# Design review: an antibody Fv against an S4 domain protein

The target is an RNA-binding S4 domain-containing protein from Sphingomonadales: MSSGGSGESQRVDKFLWFSRLTKTRGEAQALAESRRLRIDGRVVSRPSALVRPGSVLAFTRFGKVRIVRVDILPTRRGSATDSQLLYSDLTQD

The starting antibody Fv is: VH: EVQLVQSGAEVKKPGESLKISCKGSGYTFTNYWIGWVRQMPGKGLEWMGMINPGDSDTRYSPSFQGQVTISADKSITTAYLQWSSLKASDTAMYYCARSRNILFIGPNVPWGQGTLVTVSS VL: DIVMTQTPLSSPVTLGQPASISCRSSQSAKGDYSDDRYSWLQQRPGQPPRLLIYKGSLRASGVPDRFSGSGAGTDFTLKISRVEAEDVGVYYCMQAGDDPITFGGGTKVEIK

Predicted structure:
């Protein structure tokens, strides 16, 4: 198994924005700052909190809970279709 | 528990119309795409198309564009696959599947049990 | 359309022994981030297909760890480390990198 992704991390506000889980980076920052975001079960308060492949994000958006596992750390905000490859949706609703 | 329950087997003649169904339960119907797959007897799988019941965004594989209609009724959490005029070559098993994304990949992509459609003179 | 070619067509296997199924796509199913838009489905006799592996190597919920996927570019492999009786069925590779979604022709795994 290649370990080429070990050590890589990304700010959660960038990840949420790049992956289109939020429409804007400001929305991602607000989720973190208002303590509406968990990374691996722990509430975060800083938009600069780091995620890695395997990190589990839980947050509420538009009254609905989303639970996703980070699979790929993006370098840019891609297409709506390709953004869906960056995470696995674990939400059971 | 998430379930996709498809309508029962159909025996039809060429030229007849048909609408088969896929009823979703145990989840929020409008949050997920429903896709349709054909499997002709003894053959592999063919992607037919999909629908997002939340906004009715409907997409067809090119070989099925104009050949079938995919629709959904979100009030009864049901997706449909419909022919206006069946051909003998439409004889197949038809499956629905549910996915959060248009790629039909992820940890949870359940499938319906299938609907056998037999079209013969 | 991307053509998915599977080999072998039939794979009779002794219980407890490994099985390996190959798939090749006619062109790379590239997107913005990676080439891992390939999946593997299992269809047991008389049952609907079931997603086993997505994104090349990730197991779907409830899939035992004896199933693994790997590959790069246009060549991918599904391996079953120790075949069990419940693994009998037809296995399909699938690509979702280019519209429309397409499948391989299937590989029948059976116990000899």
């Amino acid at each position: 198994m290649s370990s080429g992704g070990s050590g890589e991390s990304q700010r959660v506000d960038k990840f949420l924005w790049f992956s289109r889980l939020t429409k804007t980076r400001g929305e991602a920052q607000a989720l973190a700052e208002s303590r509406r975001l968990r990374i691996d079960g722990r509430v975060v308060s800083r938009p600069s909190a780091l995620v890695r492949p395997g990190s589990v994000l839980a947050f509420t958006r538009f009254g609905k809970v989303r639970i996703v596992r980070v699979d790929i750390l993006p370098t840019r905000r891609g297409s709506a279709t390709d953004s869906q490859l960056l995470y696995s949706d674990l939400t059971q609703d | 528990e998430v379930q996709l329950v498809q309508s029962g087997a159909e025996v039809k003649k060429p030229g007849e119309s048909l609408k088969i169904s896929c009823k979703g339960s145990g989840y929020t119907f409008t949050n997920y795409w429903i896709g349709w797959v054909r499997q002709m007897p003894g053959k592999g799988l063919e992607w037919m198309g999909m629908i997002n019941p939340g906004d009715s965004d409907t997409r067809y594989s090119p070989s099925f564009q104009g050949q079938v209609t995919i629709s959904a009724d979100k009030s009864i959490t049901t997706a449909y696959l419909q022919w206006s005029s069946l051909k003998a070559s439409d004889t197949a098993m038809y499956y629905c599947a549910r996915s959060r994304n248009i790629l039909f990949i992820g940890p949870n992509v359940p499938w319906g049990q299938g609907t056998l459609v037999t079209v013969s003179s | 359309d991307i053509v998915m070619t599977q080999t072998p067509l039939s794979s009779p296997v002794t219980l407890g022994q490994p099985a390996s199924i190959s798939c090749r796509s006619s062109q790379s199913a590239k997107g913005d981030y990676s080439d891992d838009r390939y999946s593997w489905l299992q269809q047991r006799p008389g049952q609907p297909p079931r997603l086993l592996i997505y994104k090349g190597s990730l197991r779907a919920s409830g899939v035992p760890d004896r199933f693994s996927g790997s590959g790069a570019g246009t060549d991918f492999t599904l391996k079953i480390s120790r075949v069990e009786a419940e693994d009998v069925g037809v296995y399909y590779c699938m690509q979702a990198g280019d519209d429309p979604i397409t499948f391989g022709g299937g590989t029948k795994v059976e116990i000899k």

The site lies in the target's C-terminal region. It includes the helical residues T81, D82, Q84, L85 and L86, strand residues such as R69, S88 and D89, a loop running from D71 to R76, and the tail ending at D93.

Target residues have no prefix, while H: and L: mark the antibody's heavy and light chains, each numbered sequentially. All structures and binding changes are computed predictions that no measurement has confirmed. Each step edits the parent sequence, meaning the best design up to that point.

## Light-chain contacts with D71 and the helix

Step 1 combines H:T28R, H:P107L, L:S34A and L:K55L. In the parent sequence, H:T28 hydrogen-bonds to the backbone of D93, H:P107 rests against S88 and L90, and L:S34 grazes I72. L:K55 forms a salt bridge with D71, hydrogen-bonds to the backbone of L85 and Y87, and lies against L85. Next to the parent sequence, this variant is predicted to bind worse, and it is dropped. It has no reliable pose from which to read new contacts. Leucine cannot supply the lysine's polar bonds, but any of the edits could contribute.

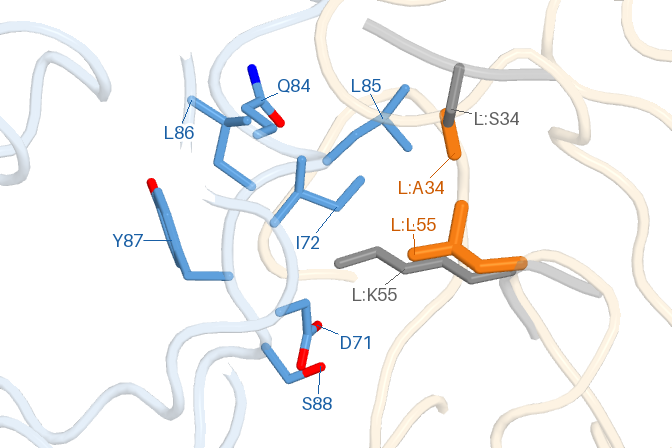
L:K55L and L:S34A are laid onto the parent's pose near D71, I72, L85 and Y87, with old side chains gray, new ones orange and target residues blue. In every panel, a dashed line is a polar contact in that particular model; the text counts only contacts that most of the models share.

Step 2 makes L:K55Y alone, putting an aromatic ring in place of the lysine that links D71 to the end of the helix. Incorporating it is expected to reduce affinity, so the lysine stays. The variant cannot be placed on the target with confidence. A likely cause is that tyrosine, though able to donate a hydrogen bond, is bulky and has no charge to offer D71.

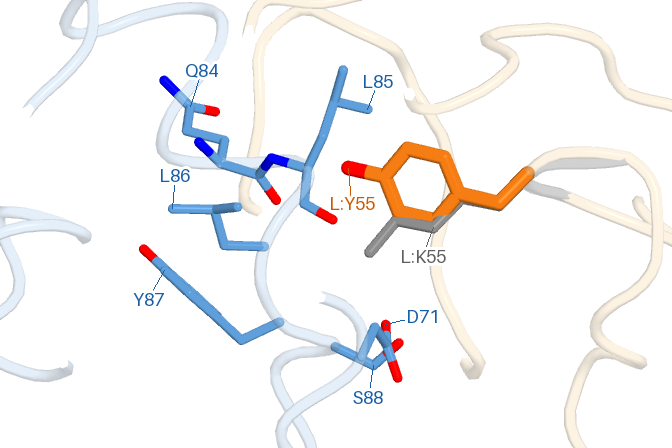
L:K55Y is laid onto the parent's pose beside D71, L85 and Y87.

Step 3 brings together H:N31R, H:L103V, L:Y33F and L:Y54P. H:N31 hydrogen-bonds to K64, and H:L103 sits against T81 and L85. L:Y33 contacts P74, D82 and L86 and bonds to the backbone of R76 and G78, while the framework residue L:Y54 bonds to R69 and S88. When these edits are modeled, the complex is destabilized, and none is kept. No dependable pose emerges. Both tyrosine hydroxyls are gone and proline may distort the framework, but these effects cannot be separated from those of the heavy-chain edits.

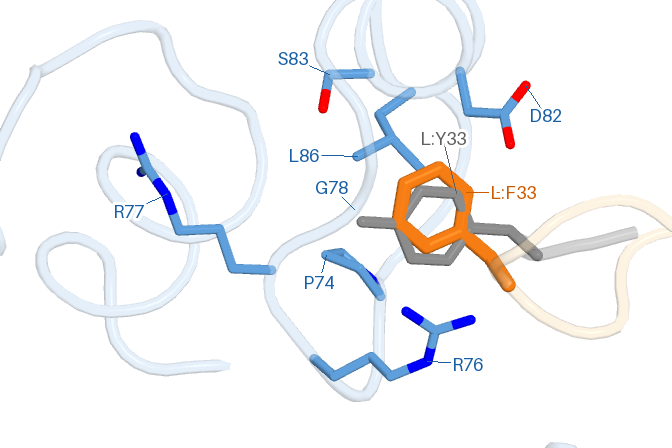
L:Y33F is shown with P74, R76, G78, D82 and L86.

Step 4 tries L:K55R, exchanging the partner of D71 for another positive residue. Compared with the parent sequence, the variant is predicted to bind worse and is set aside. Its pose is again uncertain. Since arginine and tyrosine each lose ground alone, the position probably depends on lysine's shape as well as its charge: a compact amino group can reach D71 and the nearby backbone together.

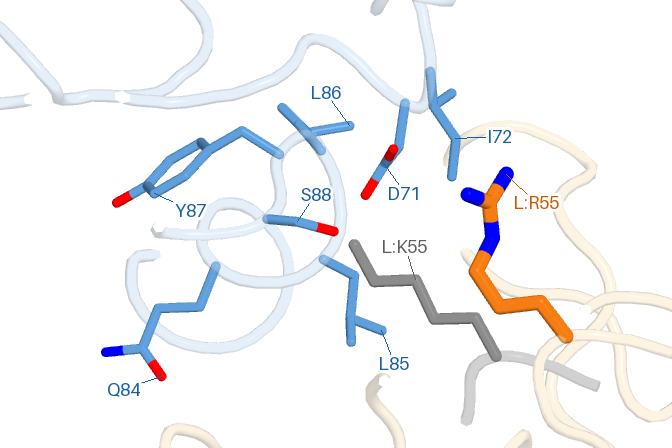
L:K55R is shown with D71, I72, L85 and Y87.

## CDR-L1 and CDR-L2 around the helix

Step 5 introduces L:G31R at a glycine that only brushes D82. Incorporating it is predicted to boost affinity greatly, and the variant becomes the parent sequence. The arginine itself makes only glancing contact with T81 and D82. Elsewhere, H:Y32 settles against D93, and L:Y33 gains contact with L85 while losing its bonds to the backbone of R76 and G78. Extra positive charge near D82 or a shift of the loop may help, but no new salt bridge accounts for the gain.

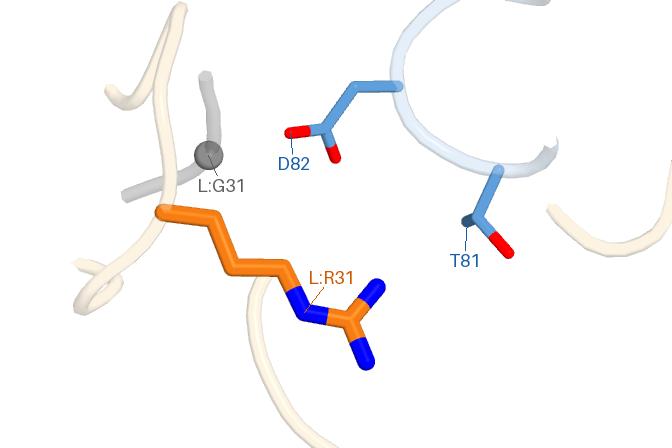
L:G31R is shown beside T81 and D82.

Step 6 makes L:D35N, neutralizing an aspartate that has no stable contact with the target. When it is modeled, the complex is essentially unaffected, and the edit is not retained. The asparagine also finds no partner, which suggests that this charge matters little.

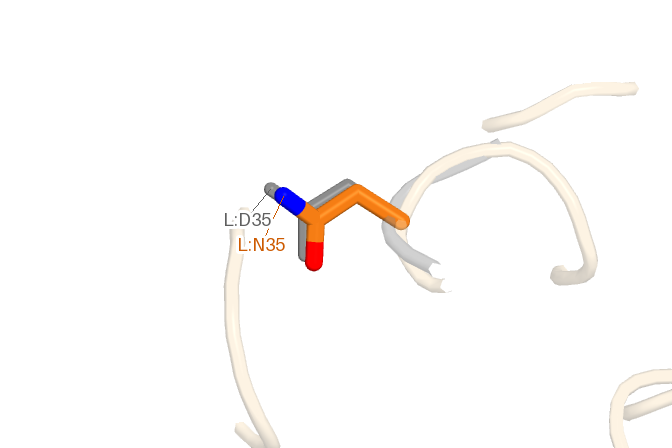
L:D35N is shown with no target residue close enough to draw.

Step 7 combines H:Y27F, L:Y33I, L:R37Y and L:Y54R. H:Y27 grazes D93, and L:Y33 now lies against I72, D82, L85 and L86. L:R37 forms a salt bridge with D82 and leans on L85, while L:Y54 hydrogen-bonds to R69 and S88. Next to the parent sequence, the variant is predicted to bind far worse and is discarded.

The antibody adopts a different pose. L:I33 touches D82, L85 and L86 and makes a backbone hydrogen bond with T75, L:R54 pairs with E8, and neither H:F27 nor L:Y37 holds a steady contact. The new bonds apparently do not compensate for those lost at D82, R69 and S88.

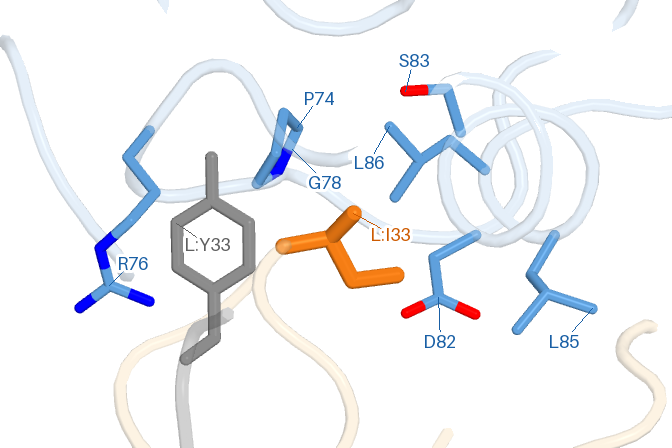
L:Y33I is shown near P74, D82, L85 and L86, with the old binder laid onto the new pose.

Step 8 makes L:G56N, next to L:K55, at a glycine with no lasting target contact. Incorporating it is expected to reduce affinity sharply, so the parent sequence stands. The asparagine does not engage the target either, and H:L103 gains contact with T81. These contacts do not explain the loss.

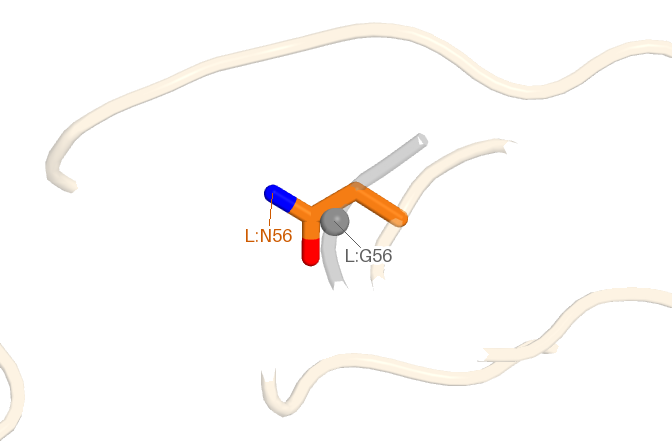
L:G56N is shown with no target residue in drawing range.

Step 9 takes L:S34A by itself, at a serine that now has no consistent contact with the target. In the model, the complex is about as stable as before, and the serine stays. Alanine makes no steady contact either, so the hydroxyl appears dispensable in this background.

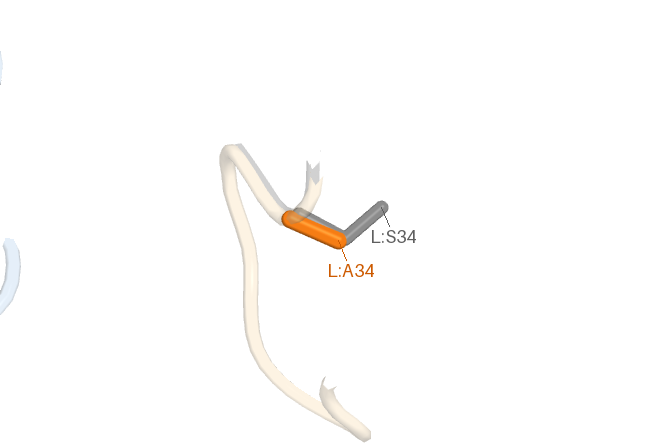
L:S34A is shown without target residues, as none lies near enough.

## The helix face at D82 and L85

Step 10 makes H:L103S in CDR-H3, where the leucine rests on L85. Against the parent sequence, this variant is predicted to bind worse and is not kept. Serine only skims L85. H:I105 moves against L85 and L:K55 against D71, while H:N31 loses a hydrogen bond to D93 and H:R100 loses its packing with D89. A small polar side chain probably covers the hydrophobic L85 too poorly, even with help from a neighbor.

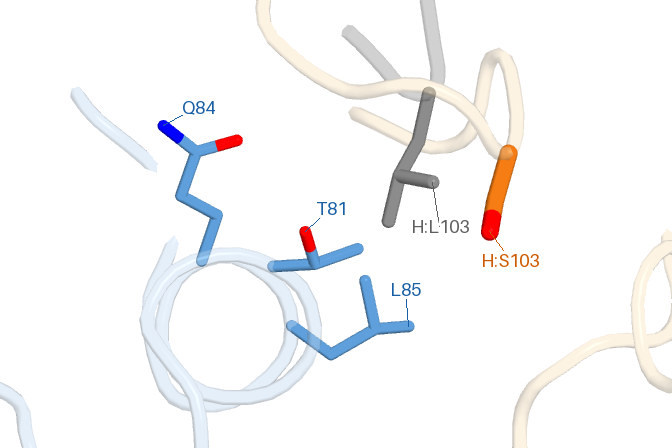
H:L103S is shown with T81, Q84 and L85.

Step 11 isolates L:R37Y, replacing the arginine that pairs with D82 and lies along L85. Incorporating it is predicted to reduce affinity greatly, and the arginine remains. No trustworthy pose is found. Arginine plausibly suits this spot because its charged tip meets the aspartate while its flexible stem covers the leucine, a combination tyrosine cannot offer. This edit could account for much of the loss in step 7.

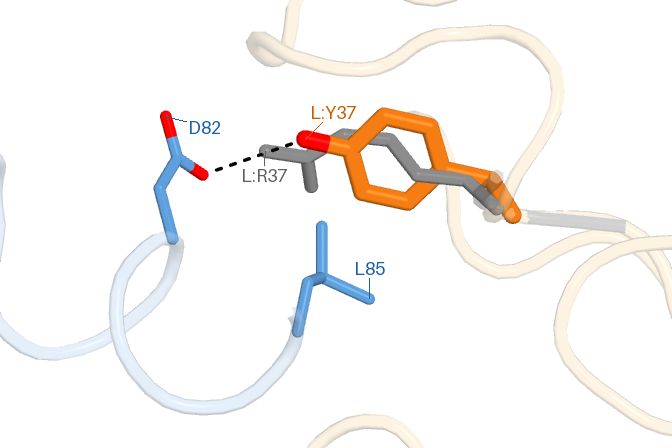
L:R37Y is shown with D82 and L85.

Step 12 applies L:Y33V to the tyrosine spanning I72, D82, L85 and L86. When it is modeled, the complex is strongly destabilized, and the edit is rejected. The pose is too uncertain to give new contacts. Valine is probably too short to span both loop and helix. Phenylalanine and isoleucine appear here only alongside other edits, so whether a larger nonpolar residue would serve remains open.

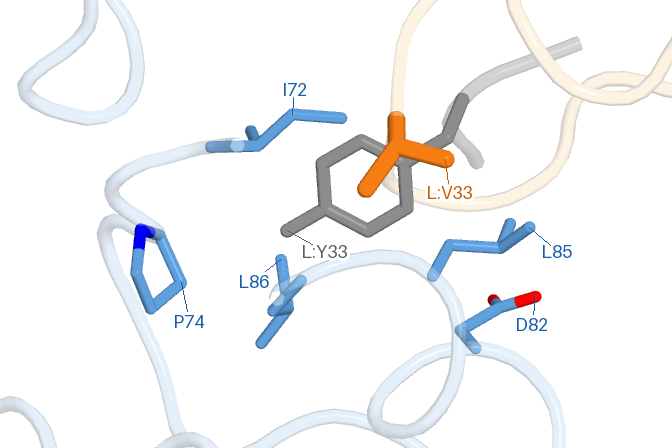
L:Y33V is shown with I72, P74, D82, L85 and L86.

## The acidic tail and the light-chain loops

Step 13 combines H:Y27P, H:Y32R, L:R37F and L:L58I. H:Y27 lightly touches D93, and H:Y32 both lies against that residue and hydrogen-bonds to it. L:R37 holds D82 and L85, and L:L58 contacts D71. Next to the parent sequence, the variant is predicted to bind far worse and is dropped. It has no convincing placement. Losing the D82 salt bridge is a likely contributor, given step 11, so the result says little about the other edits.

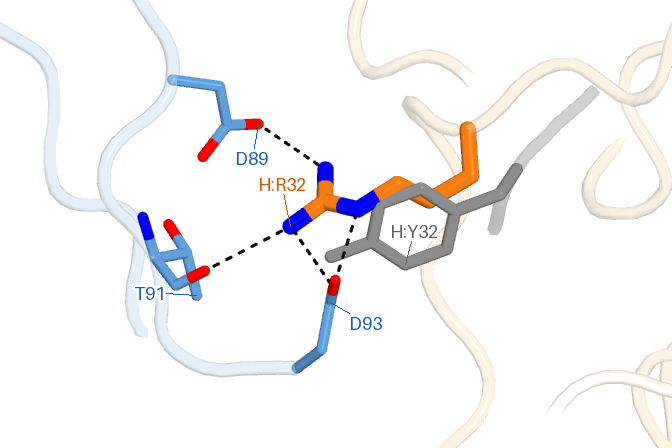
H:Y32R is shown with D89, T91 and D93.

Step 14 makes H:T28V, H:R100Y, L:D32L and L:Y33R. H:T28 bonds to the backbone of D93, and L:Y33 covers I72 and the helix. H:R100 forms a salt bridge with D89 and L:D32 with R76, although each also sits near a like charge, R66 and D82 respectively. Incorporating these edits is expected to reduce affinity severely, and none carries forward. No reliable pose results. Any relief of repulsion seems outweighed by lost salt bridges and packing, though no single edit can be blamed.

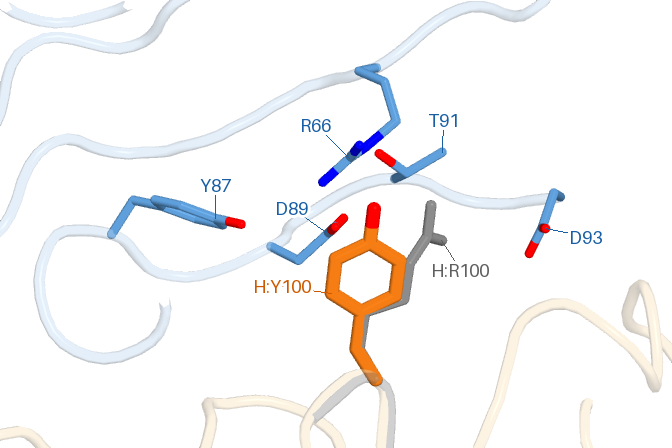
H:R100Y is laid onto the parent's pose near R66, D89 and D93.

Step 15 combines the reversion L:R31G with L:D35N, L:D36G and L:G56N. L:R31 brushes T81 and D82, L:D36 rests against I72, and L:D35 and L:G56 have no steady target partners. When the set is modeled, the complex is stabilized, and this variant becomes the parent sequence. L:G31 grazes D82, L:G36 grazes L85, neither asparagine engages the target, and H:I102 loses contact with T81.

The contacts do not explain the gain. Removing acidic side chains from a loop facing D82, or letting that loop flex, may help, but L:D36G is never tested alone. Background evidently matters, since this set undoes the favorable edit of step 5 and includes the unfavorable one of step 8.

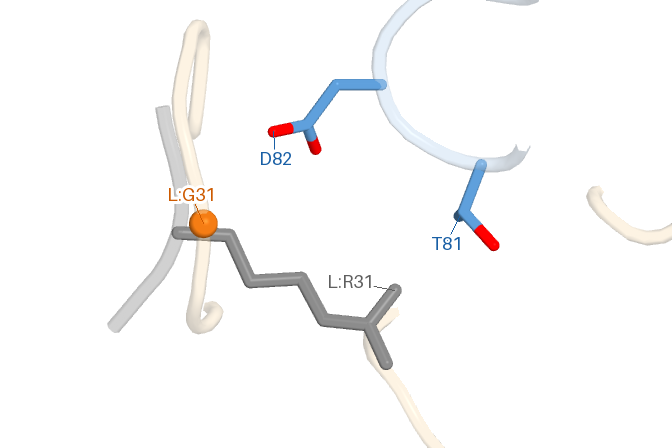
L:R31G is shown beside T81 and D82.

## The whole interface

The best design is the step 15 variant: VH: EVQLVQSGAEVKKPGESLKISCKGSGYTFTNYWIGWVRQMPGKGLEWMGMINPGDSDTRYSPSFQGQVTISADKSITTAYLQWSSLKASDTAMYYCARSRNILFIGPNVPWGQGTLVTVSS VL: DIVMTQTPLSSPVTLGQPASISCRSSQSAKGDYSNGRYSWLQQRPGQPPRLLIYKNSLRASGVPDRFSGSGAGTDFTLKISRVEAEDVGVYYCMQAGDDPITFGGGTKVEIK

It differs from the start by L:D35N, L:D36G and L:G56N and is predicted to bind far better, with moderate confidence in the modeled interface.

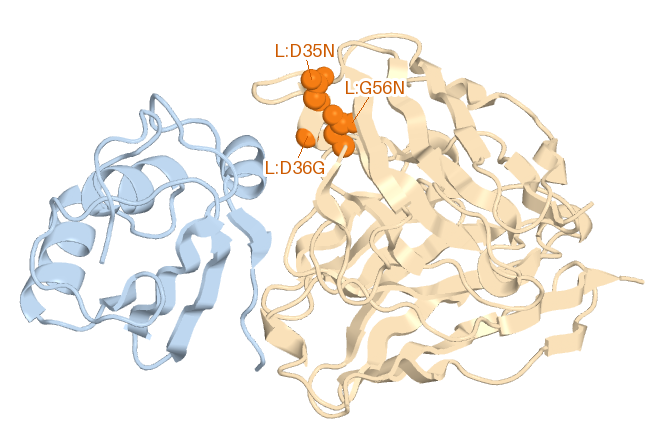
The final complex is shown with the target pale blue, the binder pale orange and the side chains that differ from the start as orange spheres.

The predictions favor hydrophobic cover over L85, surrounded by matched charges. Single edits support a lysine at L:55 for D71 and the adjacent backbone, an arginine at L:37 for D82, a large side chain such as tyrosine at L:33 across I72 and the helix, and a nonpolar one such as leucine at H:103.

Other contacts persist in the best model but are not tested individually. L:Y54 bonds to R69 and S88, L:D32 pairs with R76, and H:P107 lies on S88 and L90. H:R100 pairs with D89 and D93, while H:T28, H:N31 and H:Y32 offer hydrogen bonds to D93.

The predictions disfavor trading the salt bridges at D71 and D82 for aromatic rings, treating arginine as equivalent to lysine at L:55, and shrinking L:Y33 or H:L103. The computed gains come from light-chain loop positions beside the main contacts, where edits are best judged in combination because their effects depend on the surrounding sequence.